Researcher: One arginine dominates this site. It sits in a loop of the target, a hemerythrin-like metal-binding domain from Tepidiphilus, next to a long helix that offers both greasy and charged side chains. The binder is a minibinder of 65 residues. Here are the two starting chains.

Target: MNSPAMDPRPEPAFQLQWREALSVHNDAIDRDHRWLIELVDRIQSLILRRASLAQLTVALDELARYTEEHFTREEAIQRAAGYPHLGEHHRAHETLKRQLQDLTGRILAQPVDRTTLDALDDDTRRDLLSLLRSWLIDHIIKEDLQLRPWLERFPRDWNPADAPSRPPEKTHQTATPG
Starting binder: QRFDFRRGRLTEDEFFELADFFMGNDRLFDEFLDFMVDLARRGRDDFDELADDLYDFVQDFLEEQ

Computed backbone of the complex, before any changes:
């Protein structure tokens, strides 16, 4: 008898693994994207194994906080690099944040005396999985790979938020040939 | 059939399905990502032709098999 026949439900989860082709040539953004890929994978796992609503809520709160921090860092980098589509990119970020806030609110409105994701209605679960996919595919691939040609003008470790507390280097511009 | 987007602008759902398709093959996925970066180097004014370029990209892959 074959036990796998008792698992007929197709898994809608996708597997995005970090690879160098995803790099936007900026260590701070790439680090954020690697963490977001891992976090999204963790949330998908919670949904698919029907973990507790409390576990899902904690993970979604982490995603929401990290998303805000990531978009803030990314937009600061875009602005400092002179990325011409910053306004359009900001609007895309606001859309993803709003969608996440709406879904998190729907999840938090679930009855408190329910302790499993089985109480989460099918529409909310489907919308959440779709949003996680949009986070990875629309944000990282469709929108952020466009940054790479602009960020290649800087060292990979360039980050305007890391401006040193000391004047670092301007005296080198006056070096005499020698 | 499932990539019937020639002659038109690529919808969000169609792009999503293409990316999902490419993620199933590591070599194809890397080539797709490189293709997206190449489009970015040419600017956003090529986006209306993205569907045709992606269709050709997929057809070239299928012919190599």

Which residues meet that arginine?

Modeller: It is the target's Arg19. The binder's Asp26 and Asp30, on its second helix, form salt bridges with it, while Phe29 and Leu33 on the same helix lie against it and reach the target's Ile141. The binder's first helix covers the target's Ile137. Structures and binding effects alike are computed, judged by how well a structure prediction model thinks the two chains fit together; nothing here is measured, and real binding is unknown.

Researcher: Is it true that Ala19Ser/Phe29Trp would leave binding to the target unaffected? Ala19, on helix 1, touches the target's Ile137; Phe29 touches Leu16, Arg19 and Ile141.

Modeller: No, predicted binding drops by a large margin, and the starting design stays the incumbent. The model finds no trustworthy placement for the variant, so there are no new contacts to read. Trp is bulkier than Phe and may not fit, but the pair can't be separated.

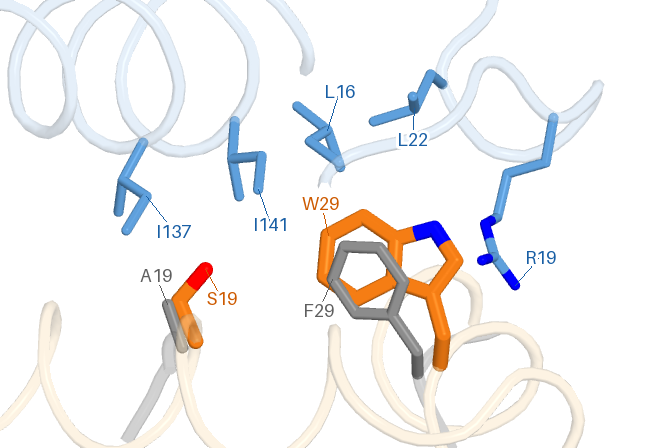
Ala19Ser/Phe29Trp laid onto the earlier pose, old side chains gray, new ones orange, and target residues including Leu16, Arg19 and Ile137 blue. The close-ups each come from a single predicted structure, whose polar contacts are dashed; the text follows the consensus of the predictions, so the two can differ.

Researcher: Does Phe32Leu/Leu33Ile make the binder stick better? Both sit on helix 2. Phe32 only grazes the target's Ile141, while Leu33 is buried among Arg19, Ala21, Leu22, Ile141 and Leu145.

Modeller: No, the prediction is much worse binding, and the incumbent stands. The interface is no longer placed reliably. Ile is as greasy as Leu but shaped differently, so shape may matter at 33, though Phe32Leu could share the blame.

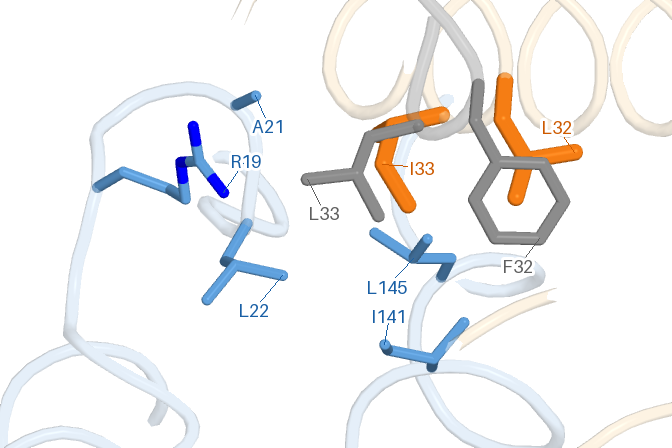
Phe32Leu/Leu33Ile beside the target's Arg19, Ala21, Leu22, Ile141 and Leu145.

Researcher: Would Glu12Arg/Phe32Leu/Arg41Leu help or hurt? Glu12, on helix 1, bridges to the target's Lys142 but lies near Asp138, a like charge. Phe32 is peripheral. Arg41, at the end of helix 2, rests on Pro149 and pairs with Glu152.

Modeller: Hurt, and severely, by the model's reckoning. The incumbent is unchanged. No dependable contacts survive to compare. Leu41 can't pair with the target's Glu152, which may contribute, but three substitutions are tangled together.

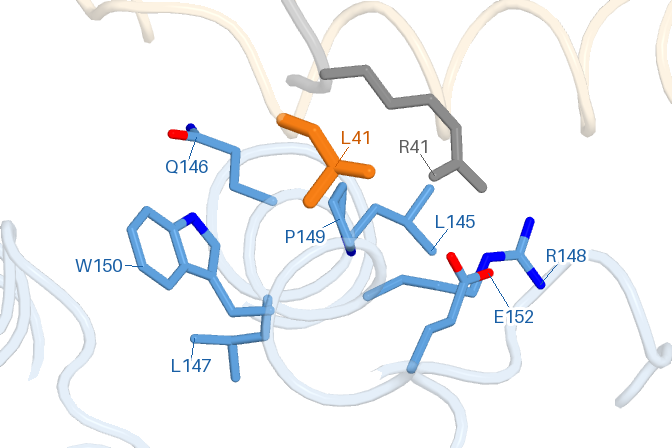
Arg41Leu laid onto the earlier pose, near the target's Gln146, Pro149 and Glu152.

Researcher: Is it true that Glu12Asp/Arg44Lys would leave binding unaffected? Glu12 has the contacts just described; Arg44, in the loop after helix 2, has no steady contact with the target.

Modeller: Yes, predicted binding is essentially unchanged, so the variant isn't carried forward. Asp12 keeps the salt bridge to the target's Lys142, and Lys44 still touches nothing steadily. Both substitutions preserve charge, which probably explains the tie. The binder's Asp30 also gains contact with the target's Ala21, without visible benefit.

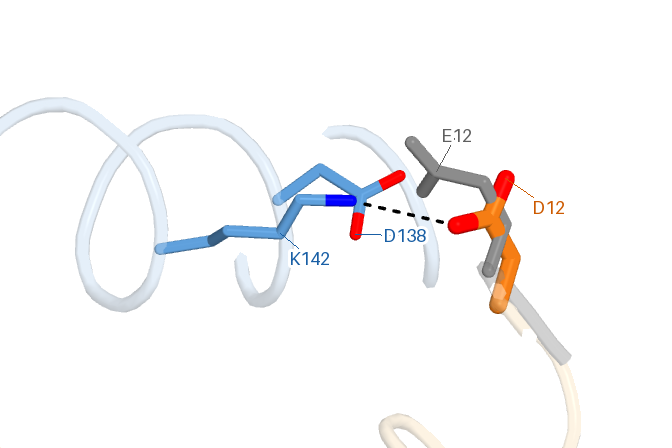
Glu12Asp beside the target's Asp138 and Lys142.

Researcher: Does Leu33Ile/Ala40Arg improve binding? Leu33 fills the same greasy spot; Ala40, near the end of helix 2, touches the target's Gln146 and Pro149.

Modeller: No, binding is predicted to be far worse, and the incumbent remains. The model can't settle on a pose. Arg is much larger than Ala and may crowd the target there, but Leu33Ile is an equally live suspect.

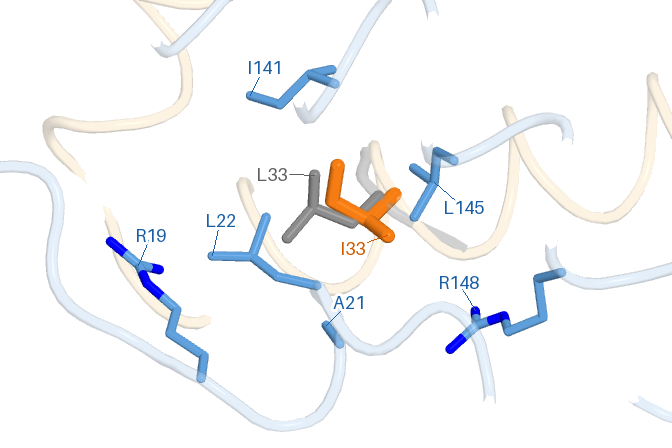
Leu33Ile near the target's Arg19, Leu22, Ile141 and Leu145.

Researcher: Would Leu33Pro/Asp34Trp help or hurt? Asp34, next along helix 2, makes only marginal contact with the target's Ala21.

Modeller: Hurt, with a large predicted loss. The incumbent stays. No contacts can be assigned with confidence. Proline disfavors the middle of a helix, so it may disturb the very segment that carries the interface; Trp34's share is unknown.

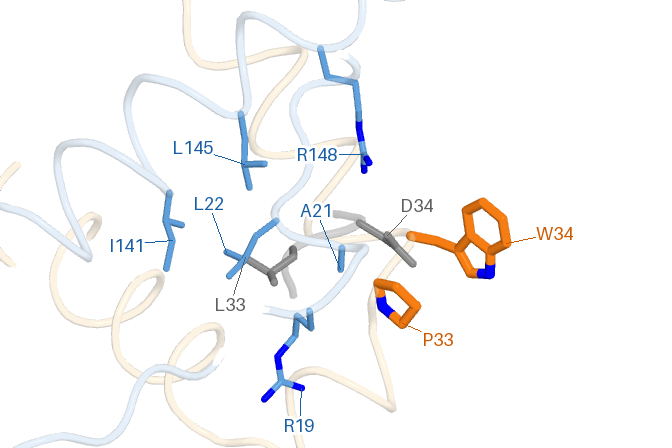
Leu33Pro/Asp34Trp laid onto the earlier pose, near the target's Arg19, Ala21, Ile141 and Arg148.

Researcher: Is it true that Glu12Met/Ala40Leu/Phe47Ile would leave binding unaffected? Glu12 bridges to the target's Lys142, Ala40 lies on Gln146 and Pro149, and Phe47, on helix 3, skims Lys142.

Modeller: No, predicted binding falls steeply, and the incumbent holds. The new side chains have no reliable positions. Met12 gives up the charge that pairs with the target's Lys142, a plausible cost, but the predictions don't say which substitution matters most.

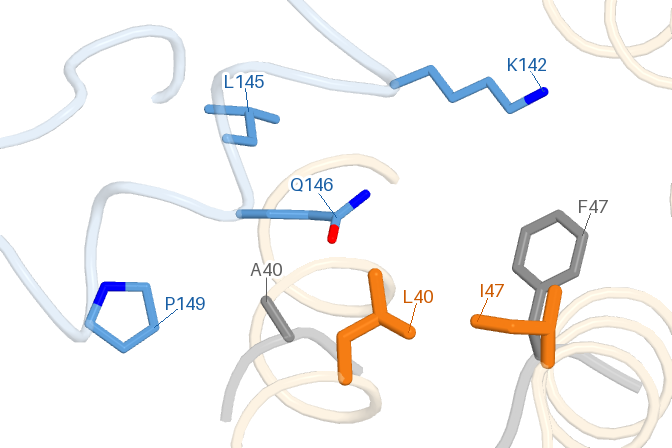
Ala40Leu/Phe47Ile laid onto the earlier pose, near the target's Lys142, Gln146 and Pro149.

Researcher: Does Leu33Trp/Ala40Leu make a better binder? The old pair covers the target from Arg19 across to Pro149.

Modeller: No, the computed result is much worse, and nothing is carried forward. The binding pose is again uncertain. Both new side chains are larger, so crowding is a reasonable guess, without telling us which one causes it.

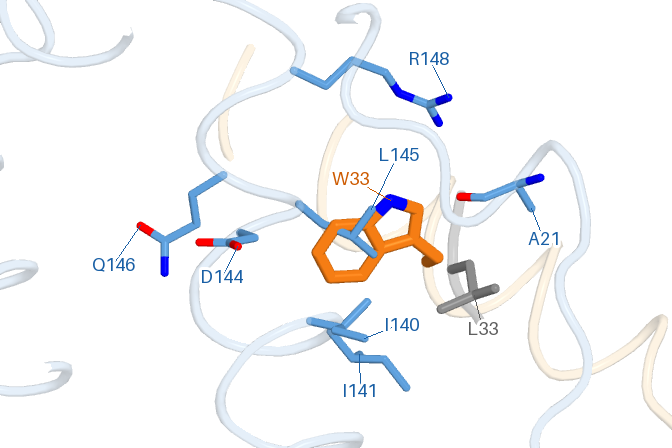
Leu33Trp laid onto the earlier pose, near the target's Ala21, Ile141 and Leu145.

Researcher: Would Glu12Met/Leu33Gln help or hurt? This removes the charge facing the target's Lys142 and puts a polar group where Leu33 meets Leu22, Ile141 and Leu145.

Modeller: Hurt, again by a wide predicted margin. The incumbent is still the starting design. No credible contacts emerge. Gln is a poor match for greasy surroundings, which may explain part of the loss, with Met12 a possible partner in it.

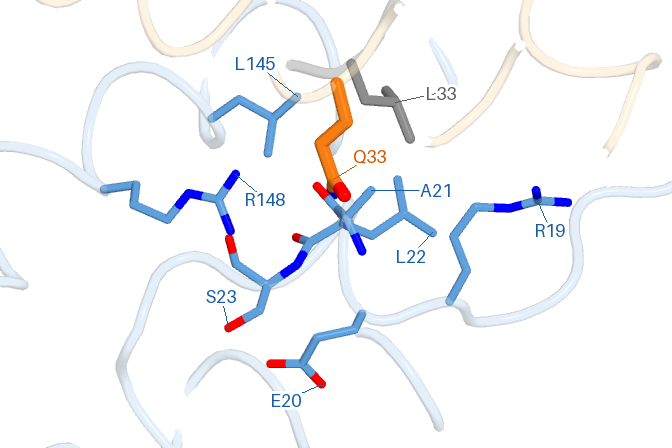
Leu33Gln laid onto the earlier pose, near the target's Arg19, Ala21, Leu22 and Leu145.

Researcher: Is it true that Asp20Glu/Asp34Glu would leave binding unaffected? Asp20, on helix 1, has no steady contact with the target, and Asp34 barely reaches Ala21.

Modeller: No, predicted binding rises plainly, and this variant becomes the incumbent. Glu20 now lies against the target's Arg133 and forms a salt bridge with it; Glu34 forms one with Arg148. The longer acidic side chains probably reach arginines that Asp could not. The two share the credit.

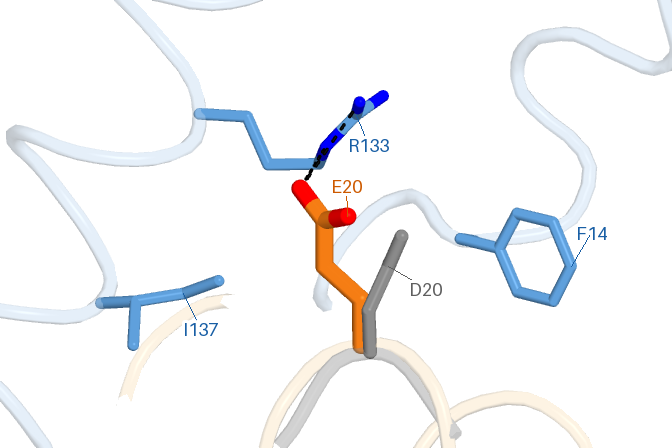
Asp20Glu beside the target's Phe14, Arg133 and Ile137.

Researcher: With both glutamates in place, does Glu20Leu/Met36Leu improve binding? Glu20 holds the target's Arg133; Met36, on helix 2, lightly brushes Leu145.

Modeller: No, binding is predicted to be far worse, so the glutamate variant stays the incumbent. The arrangement of the chains is lost to the model. Leu20 cannot pair with the target's Arg133, a likely but unproven cause given the change at 36.

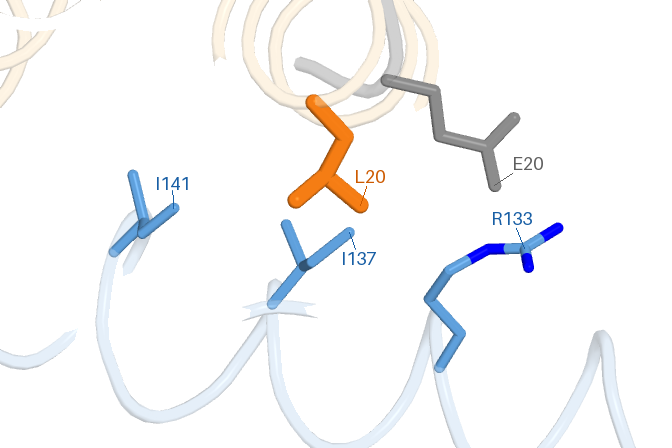
Glu20Leu laid onto the earlier pose, near the target's Arg133, Ile137 and Ile141.

Researcher: Would Met23Ser/Ala40Leu help or hurt? Met23, at the end of helix 1, touches the target's Phe14 and Leu16; Ala40 touches Gln146 and Pro149.

Modeller: Hurt, a plain predicted loss rather than a collapse. The incumbent stays. Ser23 keeps Phe14 but loses Leu16, while Leu40 adds Leu145 to its old contacts. Small, polar Ser probably covers the greasy patch less well; whether Leu40 also costs something can't be told.

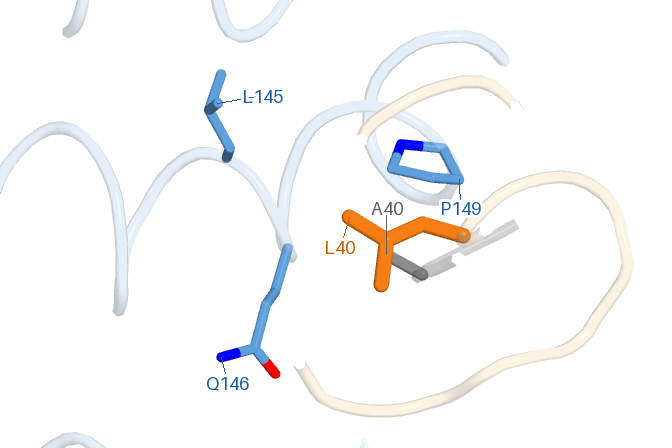
Ala40Leu beside the target's Leu145, Gln146 and Pro149.

Researcher: Is it true that Glu12Ala/Glu20Ile/Leu33Lys would leave binding unaffected? The first two give up acids facing the target's Lys142 and Arg133; the third puts a positive charge near Arg19.

Modeller: No, the model expects a very large drop, and the incumbent is retained. It offers no firm contacts for the new residues. Lys33 would bring like charge towards the target's Arg19, one possible reason among three.

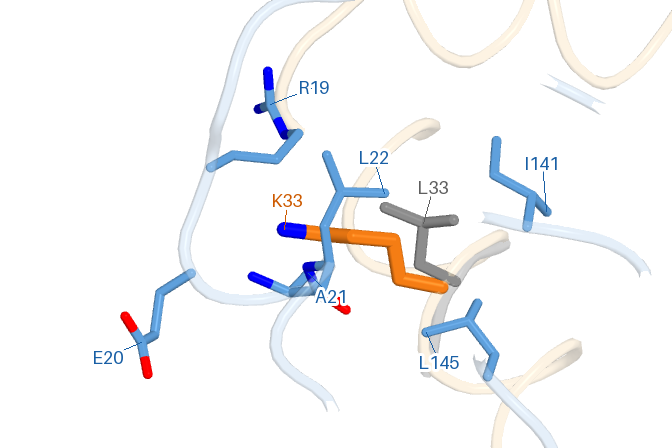
Leu33Lys laid onto the earlier pose, near the target's Arg19, Ala21, Leu22 and Ile141.

Researcher: Does Phe16Ile/Phe29Val/Met36Asp make the binder stick better? Phe16, on helix 1, touches the target's Ser134, Ile137 and Asp138. Phe29 covers Leu16, Arg19 and Ile141, and Met36 is near Leu145.

Modeller: No, predicted binding is much worse, and the incumbent is unchanged. No pose earns trust. Val29 is smaller and not aromatic, so it may leave the surface around Arg19 poorly covered, but any of the three could be responsible.

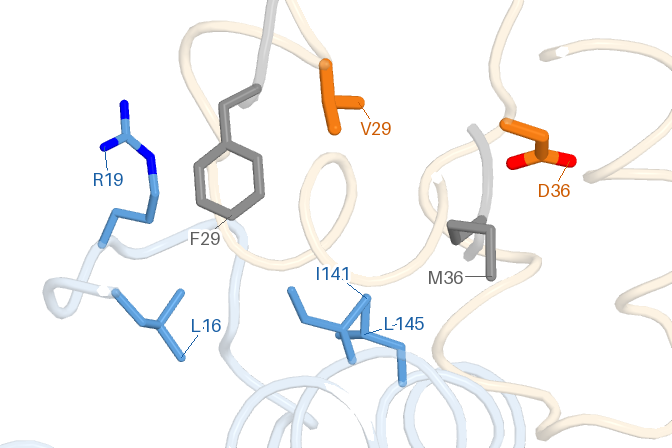
Phe29Val/Met36Asp laid onto the earlier pose, near the target's Leu16, Arg19, Ile141 and Leu145.

Researcher: Would Glu12Lys/Phe16Gln/Leu33Phe help or hurt? All three old residues are in contact: Glu12 with the target's Lys142, Phe16 with Ile137, Leu33 with Ile141 and Leu145.

Modeller: Hurt, with another large predicted loss; the incumbent stands. The contacts can't be resolved. Polar Gln16 is a weak substitute against the target's Ile137, though bulkier Phe33 or the reversed charge at 12 could matter as much.

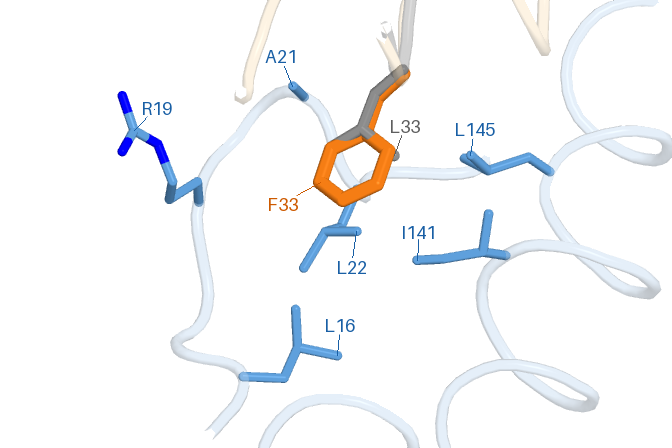
Leu33Phe near the target's Arg19, Leu22, Ile141 and Leu145.

Researcher: Is it true that Phe16Ile/Gly24Gln/Asp45Arg would leave binding unaffected? Gly24, at the end of helix 1, scarcely meets the target's Phe14. Asp45, in the loop before helix 3, is at the fringe of His85 and Gln146.

Modeller: No, predicted binding rises plainly, and this variant is the new incumbent. Arg45 lies on the target's His85 and Gln146, and both its side chain and its backbone hydrogen-bond to Gln146. Ile16 keeps Ser134 and Ile137 but not Asp138; Gln24 has no steady contact. Arg45's longer reach is the likeliest source of the gain, though it is not isolated. Glu12 now presses against the target's Asp138.

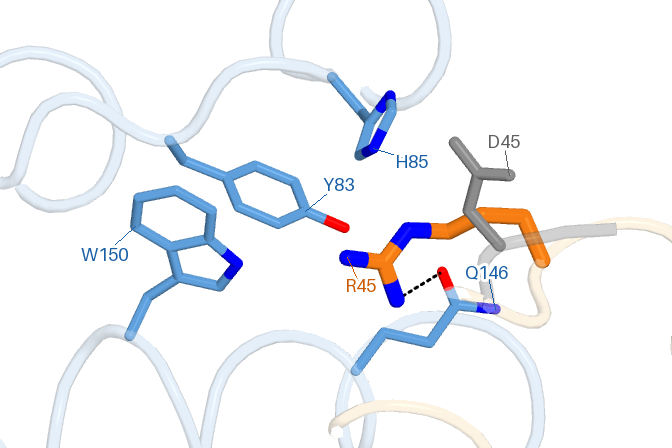
Asp45Arg beside the target's Tyr83, His85, Gln146 and Trp150.

Researcher: Does Glu12Arg/Phe61Tyr improve on that? Glu12 now faces the like-charged Asp138 of the target, and Phe61, on helix 3, has no steady contact.

Modeller: Yes, the prediction is plainly better binding, and the variant becomes the incumbent. Arg12 forms a salt bridge with the target's Asp138, while Tyr61 still touches nothing steadily. Swapping a repulsion for an attraction is the likely reason, though Tyr61 could help indirectly. Met23 loses its contact with Ile137, evidently a bearable cost.

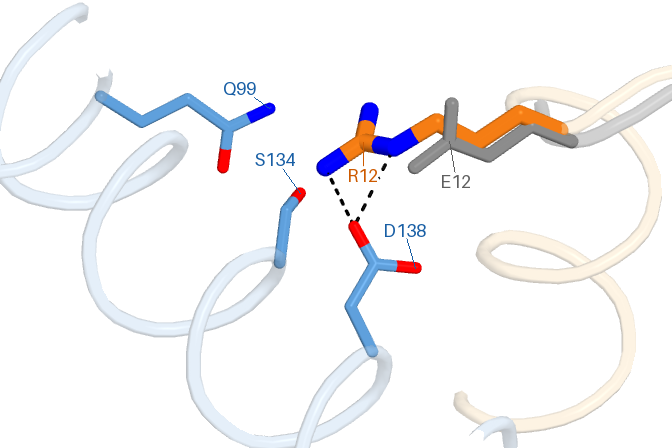
Glu12Arg beside the target's Gln99, Ser134 and Asp138.

Researcher: Which design ends up best?

Modeller: This one, with a large predicted gain over the start and a confidently modelled interface.

Final binder: QRFDFRRGRLTRDEFIELAEFFMQNDRLFDEFLEFMVDLARRGRRDFDELADDLYDFVQDYLEEQ

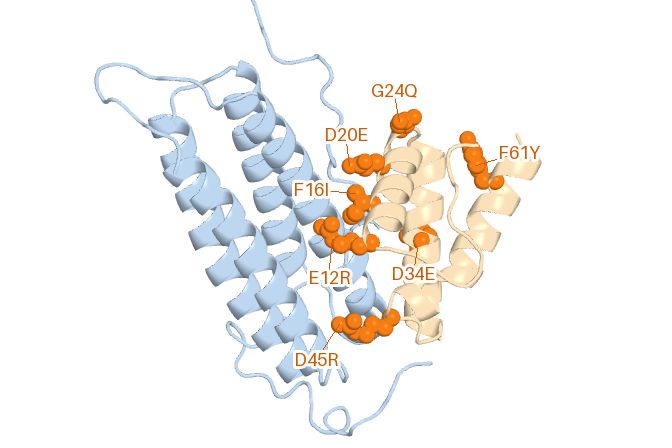
The whole final complex, target pale blue and binder pale orange, with side chains that differ from the start as orange spheres.

Researcher: So what does this target want from a binder?

Modeller: The predictions favor a greasy core ringed by matched charges. At the core, keep Leu33 against the target's Leu22, Ile141 and Leu145: Ile, Pro, Trp, Gln, Lys and Phe all appear only in losing variants, though never alone. Keep Phe29 too, since Trp and Val both feature in heavy losses. Position 16 accepts Ile in one winning combination, but not in every one.

Around the core, acids suit the target's arginines: Asp26 and Asp30 for Arg19, neither ever varied, Glu20 for Arg133 and Glu34 for Arg148. Arg suits the acidic or polar spots: Arg12 by Asp138, Arg41 by Glu152, and Arg45 by Glu143 and Gln146. Position 12 depends on context, as Arg also appears in an early failure.

Avoid greasy replacements at 20, bulk at 40 and a small polar residue at 23. Those cautions come from combined substitutions, so each deserves a test on its own.